Side-chain substitutions in a minibinder directed at a DUF488 protein

The target is a DUF488 domain-containing protein from the Terrabacteria group. Its site is formed largely by a loop rich in arginine and glycine, together with nearby helices that add further positive charge.

Target sequence: MRVYTIGVYGWSAEHFITRLREEGVEMVVDTRQRRGVRGKEYRFANSLALQNLLRQHGIAYKYIKALAPPVSIRRVQKQIDTAGRVRKRDRESLSSDYITQYERLVLDRYDWSELEEIRKSGIQSIALLCVERNPEACHRSLIACRLQKIYGVEVYHLTP

Starting sequence of the 64-residue minibinder: RPPPPRRSGPPATDDEAEDVQDFLVERLGFTEDEVIAAVYEYLPDGDNYSTAQMIEAARLWRAR

Folding the sequences together gives this model.
């Protein structure tokens, strides 16, 4: 199995779907707490719009909210961003506190059997979706790192 | 398409918009998709809208 990561910021709908098709991604795994992205240019990534776009191109969709960062963890990063005057759209990395809490509270507790069922169904390539431009600024990179450690999967970070 | 609700404050930040969506979903019984649909129906200009406009858009959607 190959594991891709992809965000929303910096993509157009056309570049987003073209890149997923070029890489042969079979399923997008949505890991967002909220499946809406503000901005006219990002309407393609909103819940039903994204599901329709993926379906039109033969790419499956699965929402795993259990992999989304809880509000308490997101507030920690939000406070750091505010103090540094960094918007979520411009964030380059996650704090060490965020990383430690996300790993402990989400990744260590997650039942990975749901992703094993995806693999057993014959899906050989997935893309982990969140919003941030830089994978280092997003929990998607932490999920991918854990999957690599547990299952030895190949990991590729797709950027605009 | 109906005209957007009158603006009654500065544009919401992303954080403020997220908090309002959580309120609408968790406390007022909207689904996530209903909130997204209400914004599209009544607030077409991307992210140039206030939290008050989001709440009014949701109310207008529910009243349909």
């Amino acid at each position: 199995m190959r594991v891709y990561t992809i965000g929303v910021y910096g993509w157009s709908a056309e570049h987003f779907i073209t890149r997923l098709r070029e890489e042969g991604v079979e399923m997008v795994v949505d890991t967002r707490q909220r499946r809406g992205v503000r901005g006219k240019e990002y309407r393609f990534a909103n819940s039903l719009a994204l599901q329709n776009l993926l379906r039109q191109h033969g790419i499956a969709y699965k929402y795993i909210k259990a992999l989304a960062p809880p509000v308490s963890i997101r507030r920690v990063q939000k406070q750091i961003d505010t103090a540094g005057r960094v918007r979520k759209r411009d964030r380059e990395s996650l704090s060490s506190d965020y990383i430690t809490q996300y790993e402990r509270l989400v990744l260590d507790r997650y039942d990975w059997s749901e992703l094993e069922e995806i693999r057993k169904s014959g899906i050989q390539s997935i893309a982990l979706l969140c919003v941030e431009r830089n994978p280092e600024a997003c929990h998607r990179s932490l999920i991918a790192c854990r999957l690599q450690k547990i299952y030895g999967v190949e990991v590729y970070h797709l950027t605009p | 398409r109906p005209p957007p609700p009158r603006r009654s404050g500065p544009p919401a930040t992303d954080d403020e918009a997220e908090d309002v969506q959580d309120f609408l979903v968790e406390r007022l019984g909207f689904t996530e998709d209903e909130v997204i649909a209400a914004v599209y129906e009544y607030l077409p200009d991307g992210d140039n809208y206030s939290t008050a406009q989001m709440i009014e858009a949701a109310r207008l959607w529910r009243a349909r």

All structures and binding effects described here are computed predictions, not experimental observations. Each design makes one substitution in the template, meaning the best binder so far, and the substitution is kept only if the design outperforms that template.

In the starting model, the binder's first helix presents acidic side chains to the target's Arg34, Arg38, Arg74, Lys88 and Arg89. Its second helix lies against the target around Arg35 and Asn46, while binder loops meet the target's Arg38.

With phenylalanine in place of Glu18, in the binder's first helix, predicted binding is much weaker. The glutamate forms salt bridges with the target's Arg34, Arg74 and Lys88, whereas the variant cannot be placed reliably on the target. A neutral ring is probably a poor replacement for a carboxylate amid so much positive charge.

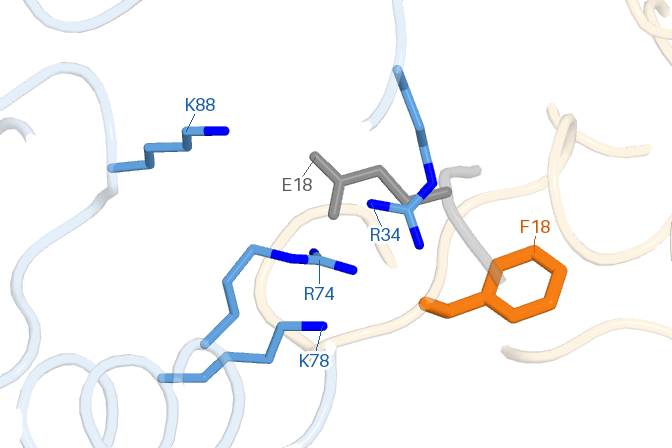
Phenylalanine in place of Glu18, overlaid on the earlier pose, with the old side chain gray, the new one orange and target Arg34, Arg74, Lys78 and Lys88 blue. In every panel, a dashed line is a polar contact in that particular model; some don't hold up in repeat predictions, and the text doesn't count them.

Glutamine in place of Ala17, in the same helix, improves the modelled interface. Both residues rest against the target's Arg38, but the binder's Asp47 and Tyr49 now cease to pack there, and its Gln21 gains contact with target Gly36. The longer, polar side chain may suit this arginine and its loop better than a methyl group does. This design becomes the template.

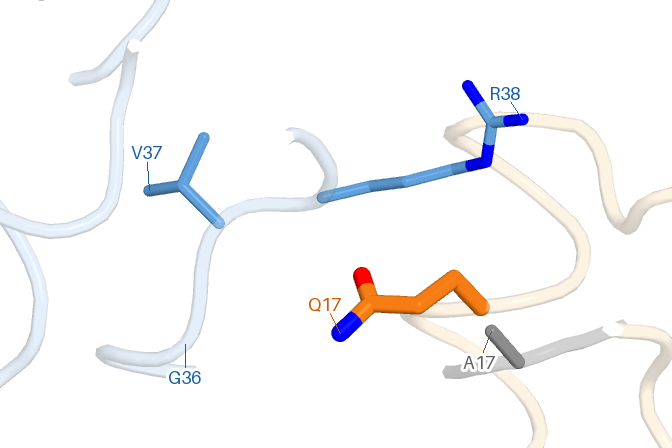
Glutamine in place of Ala17, with target Gly36, Val37 and Arg38.

A design with serine in place of Asp22 is far less likely to bind, by the model. From the first helix, the aspartate pairs with the target's Arg34 and Arg74; serine offers only a hydrogen bond to Arg34. A neutral hydroxyl apparently cannot make up for the lost salt bridges.

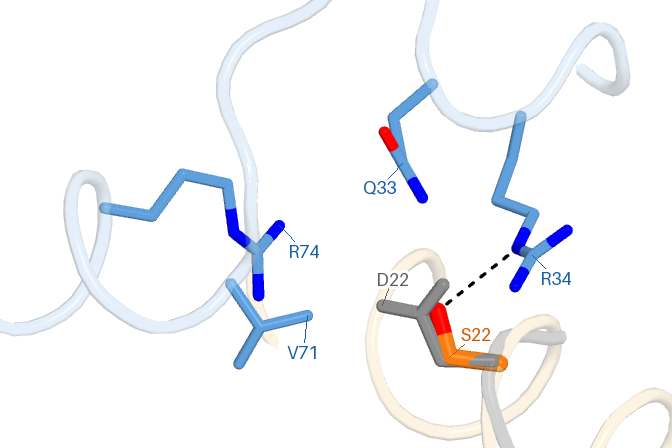
Serine in place of Asp22, with target Gln33, Arg34, Val71 and Arg74.

Glutamate in place of Asp47, in a binder loop, greatly underperforms in silico. The residue keeps its backbone hydrogen bond to the target's Arg38 and stays near the like-charged Glu41, but loses its bond to the backbone of target Lys40. Since the charge is unchanged, the extra length is the likely difficulty.

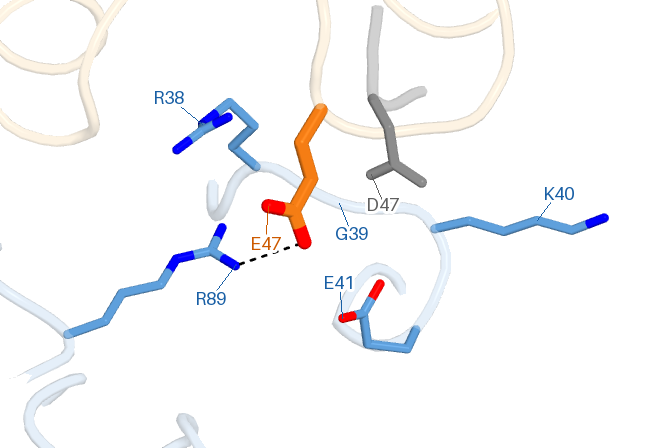
Glutamate in place of Asp47, with target Arg38, Gly39, Lys40, Glu41 and Arg89.

The modelled interface deteriorates sharply with serine in place of Thr51, in the binder's third helix. Neither residue makes lasting contact with the target, so direct contacts do not explain the result. The missing methyl group might matter to the binder's own structure.

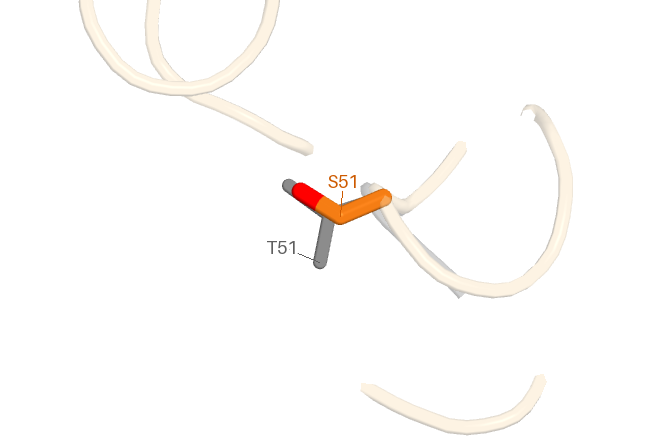
Serine in place of Thr51, with no target residue near enough to show.

Valine in place of Ile36, in the second helix, weakens predicted binding. Isoleucine lies against the target's Gly36 and Asn46, while valine, one carbon smaller, reaches only Asn46. New hydrogen bonds appear elsewhere, but seemingly do not compensate for the poorer coverage of this patch.

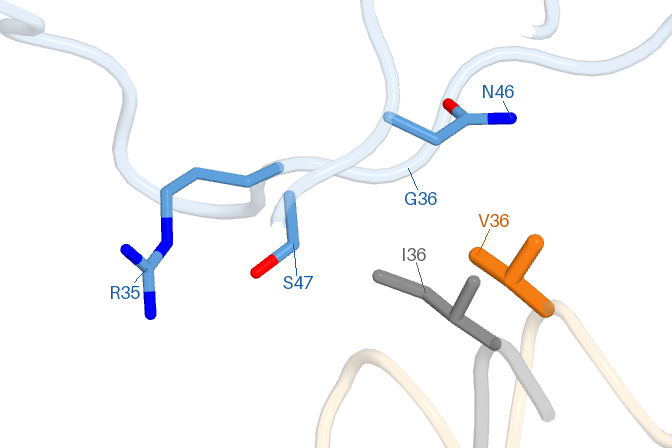
Valine in place of Ile36, with target Arg35, Gly36, Asn46 and Ser47.

Phenylalanine in place of Asp47 makes the design much less likely to bind, by the model. The ring settles against the target's Arg38 and Arg89, but this loop position loses its hydrogen bonds to target Arg38 and Lys40. Taken with the glutamate result, this suggests a preference for a short polar side chain, even though aromatic rings can stack well on arginine.

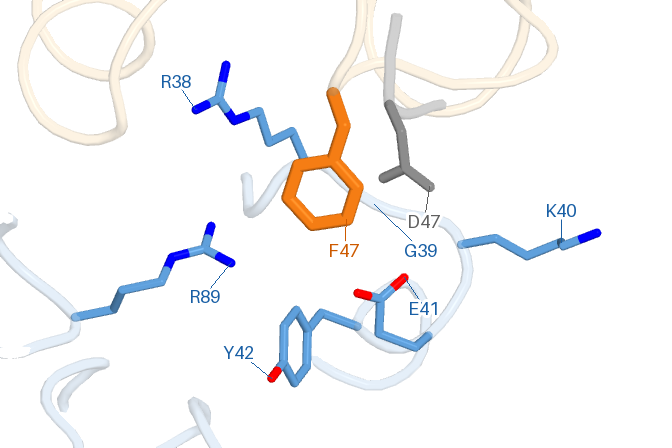
Phenylalanine in place of Asp47, with target Arg38 through Tyr42 and Arg89.

With tryptophan in place of Tyr49, in the same loop, the design underperforms in silico. Tyrosine only grazes the target's Arg38, and the larger ring makes fuller contact. However, the binder's Asp14 loses its packing against target Lys88 and Arg89 and its salt bridge to the latter, which may outweigh the local gain.

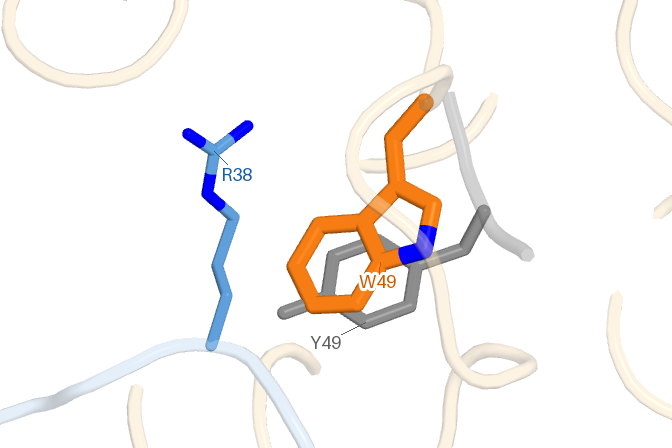
Tryptophan in place of Tyr49, with target Arg38.

Predicted binding is far weaker with proline in place of Asp14, at the start of the first helix. The aspartate sits against the target's Lys88 and Arg89 and pairs with the charge of Arg89; with proline, no dependable bound arrangement emerges. Loss of the charge and the constraint that proline puts on the backbone could both contribute.

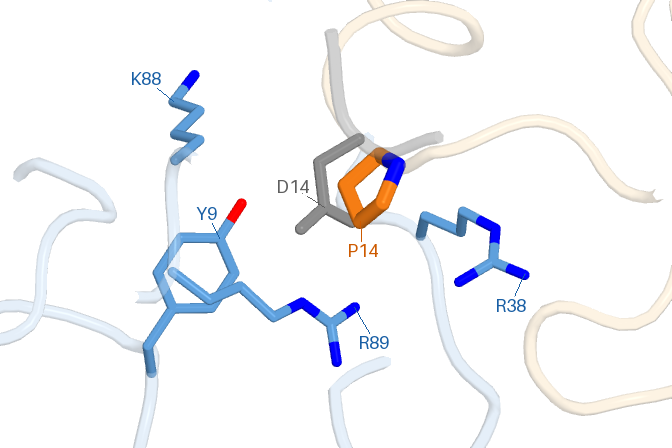
Proline in place of Asp14, overlaid on the earlier pose, with target Tyr9, Arg38, Lys88 and Arg89.

Asparagine in place of Thr13 underperforms by a wide margin in silico. This loop threonine hardly meets the target's Arg38, yet the variant's position on the target becomes uncertain, an effect that so slight a contact does not explain. Threonine just before a helix often caps it, and asparagine may serve less well in this particular setting.

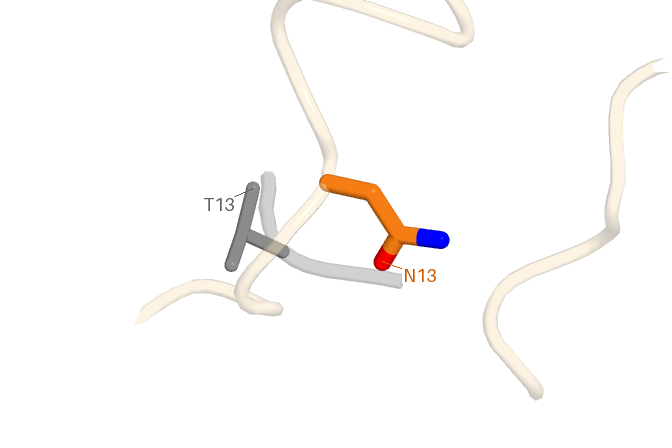
Asparagine in place of Thr13, with no target residue close enough to appear.

Glutamate in place of Asp45, a binder loop residue, causes the modelled interface to deteriorate markedly. A backbone hydrogen bond to the target's Lys40 gives way to a salt bridge, and the binder's Asp47 also loses its bond to that lysine's backbone. The fit between the two loops may count for more than an added charge pair.

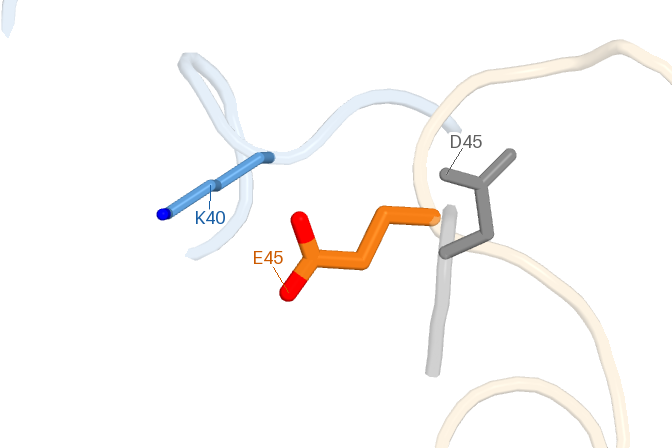
Glutamate in place of Asp45, with target Lys40.

By the model, glutamate in place of Pro44 leaves the design far less likely to bind. The proline's backbone accepts a hydrogen bond from the target's Arg43, whereas glutamate scarcely reaches that arginine despite its complementary charge. Proline's rigidity plausibly holds the binder loop in a useful shape.

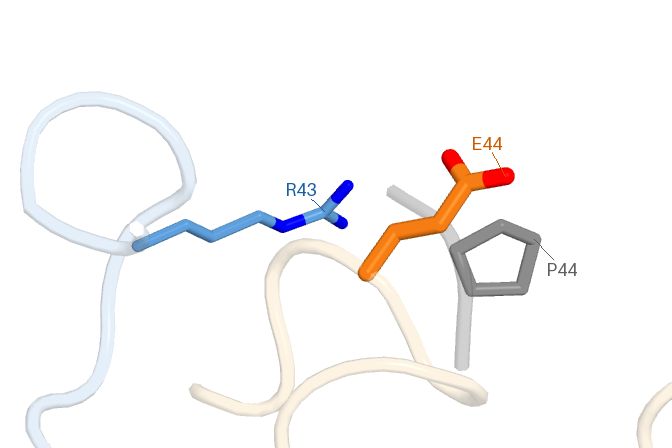
Glutamate in place of Pro44, with target Arg43.

Glutamine in place of Asp22 gives much weaker predicted binding. The salt bridges to the target's Arg34 and Arg74 disappear, leaving only a glancing contact with Arg34. The binder also shifts, and its Asp14 loses hold of target Lys88 and Arg89. Both a small and a long neutral replacement thus fare poorly, which points to a need for negative charge here.

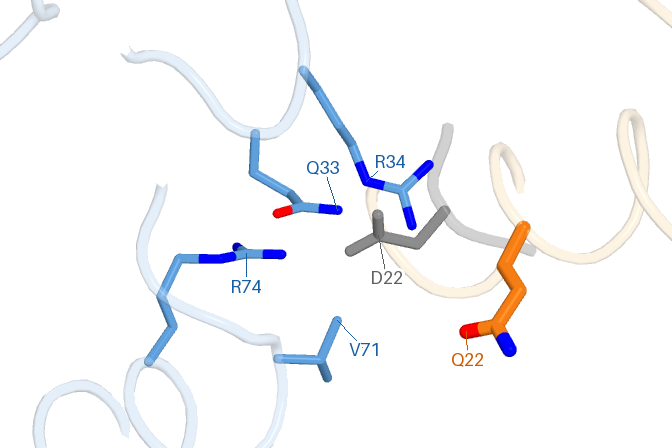
Glutamine in place of Asp22, with target Gln33, Arg34, Val71 and Arg74.

The modelled interface deteriorates with alanine in place of Tyr49. Either residue merely brushes the target's Arg38, but the binder's Glu18 and Asp22 lose their packing against target Arg34. Because enlarging and shrinking this side chain both disturb first-helix contacts, tyrosine may support the interface indirectly.

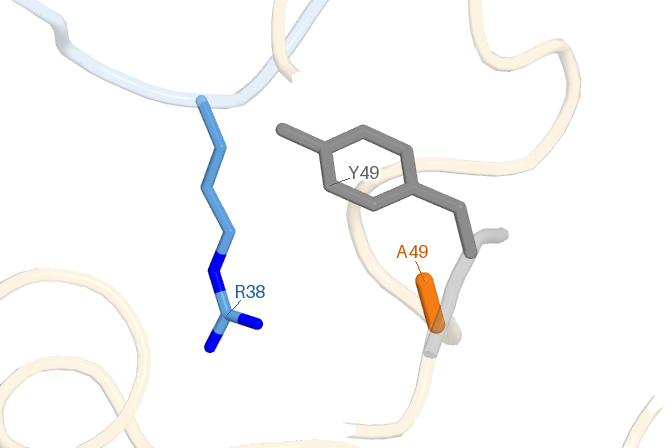
Alanine in place of Tyr49, with target Arg38.

With phenylalanine in place of Leu43, in the loop after the second helix, predicted binding is stronger. Leucine has marginal contact with the target's Arg43, and phenylalanine has no persistent target contact at all. Elsewhere, the binder's Gln17, Asp33 and Tyr40 gain hydrogen bonds to the target backbone at Gly36, Leu48 and Gly39, respectively, although its Ala12 and Glu18 give up some contacts. The ring may act by adjusting the binder's own packing. This design, which retains Gln17, becomes the template.

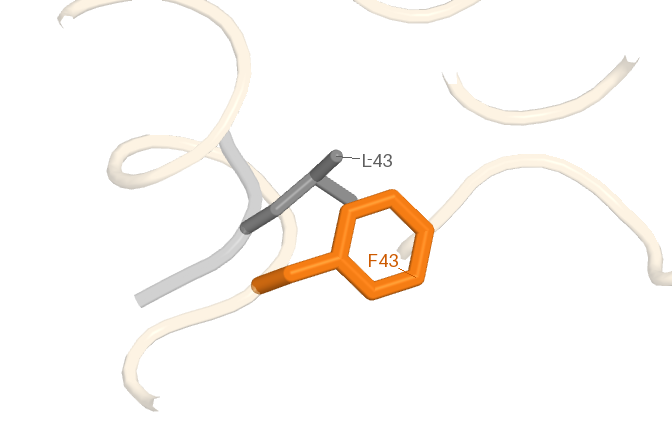
Phenylalanine in place of Leu43, with no target residue within drawing range.

Aspartate in place of Ala12, in the loop before the first helix, substantially underperforms in silico. A faint contact with the target's Arg38 becomes a hydrogen bond from the binder backbone, but the new carboxylate finds no salt bridge. Meanwhile the binder's Gln17 and Gln21 both lose their bonds to the backbone of target Gly36, which may be the greater cost.

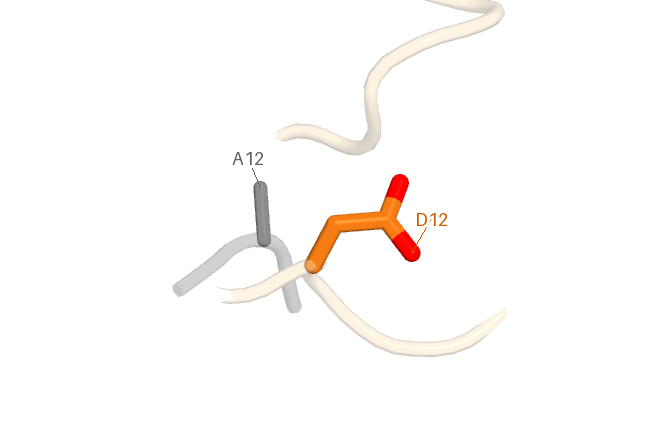
Aspartate in place of Ala12, with no target residue near enough to draw.

The best design overall carries glutamine in place of Ala17 and phenylalanine in place of Leu43. Its predicted binding is much stronger than that of the starting binder, and its interface is modelled with confidence.

Final sequence: RPPPPRRSGPPATDDEQEDVQDFLVERLGFTEDEVIAAVYEYFPDGDNYSTAQMIEAARLWRAR

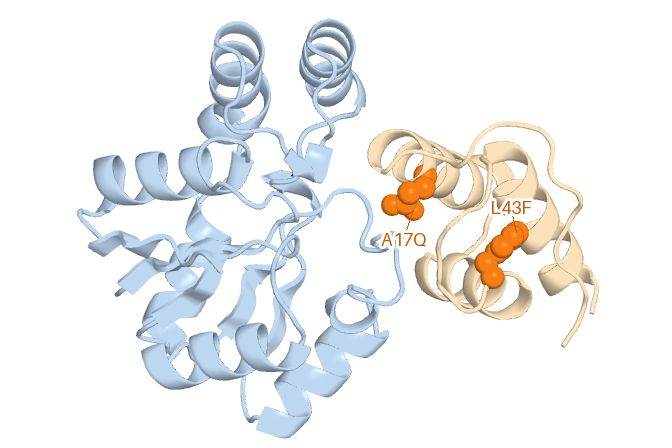
The whole final complex, with the target pale blue, the binder pale orange and the substituted side chains, Gln17 and Phe43, as orange spheres.

Against this target, the predictions favor an acidic first helix facing the cluster of basic side chains. In the final model, binder Asp14 pairs with target Arg38 and Arg89, Glu18 with Arg74 and Lys88, and Asp22 with Arg34 and Arg74. Every neutral replacement tried at these positions is heavily disfavored. The binder's Asp15, Asp19, Glu26 and Glu32 add further salt bridges, though their importance is untested.

The predictions also favor a close fit to the backbone of the target's glycine-containing loop. On the binder, this means glutamines at positions 17 and 21 for hydrogen bonding, the hydrophobic reach of isoleucine at 36, and short aspartates at 45 and 47 following a rigid Pro44. Tyr40 also bonds to this loop, although neither it nor Gln21 is varied here. Among binder residues with little or no target contact, phenylalanine is preferred at 43, tyrosine at 49 and threonine at 13 and 51, probably for structural reasons.

By the model, the changes to avoid are removing the central carboxylates, lengthening the loop aspartates, shortening Ile36, and trading polar contacts for aromatic bulk. Extra negative charge is disfavored at binder positions 12 and 44, which suggests that even this strongly basic site rewards an acidic side chain only where it reaches a partner without disturbing the surrounding fit.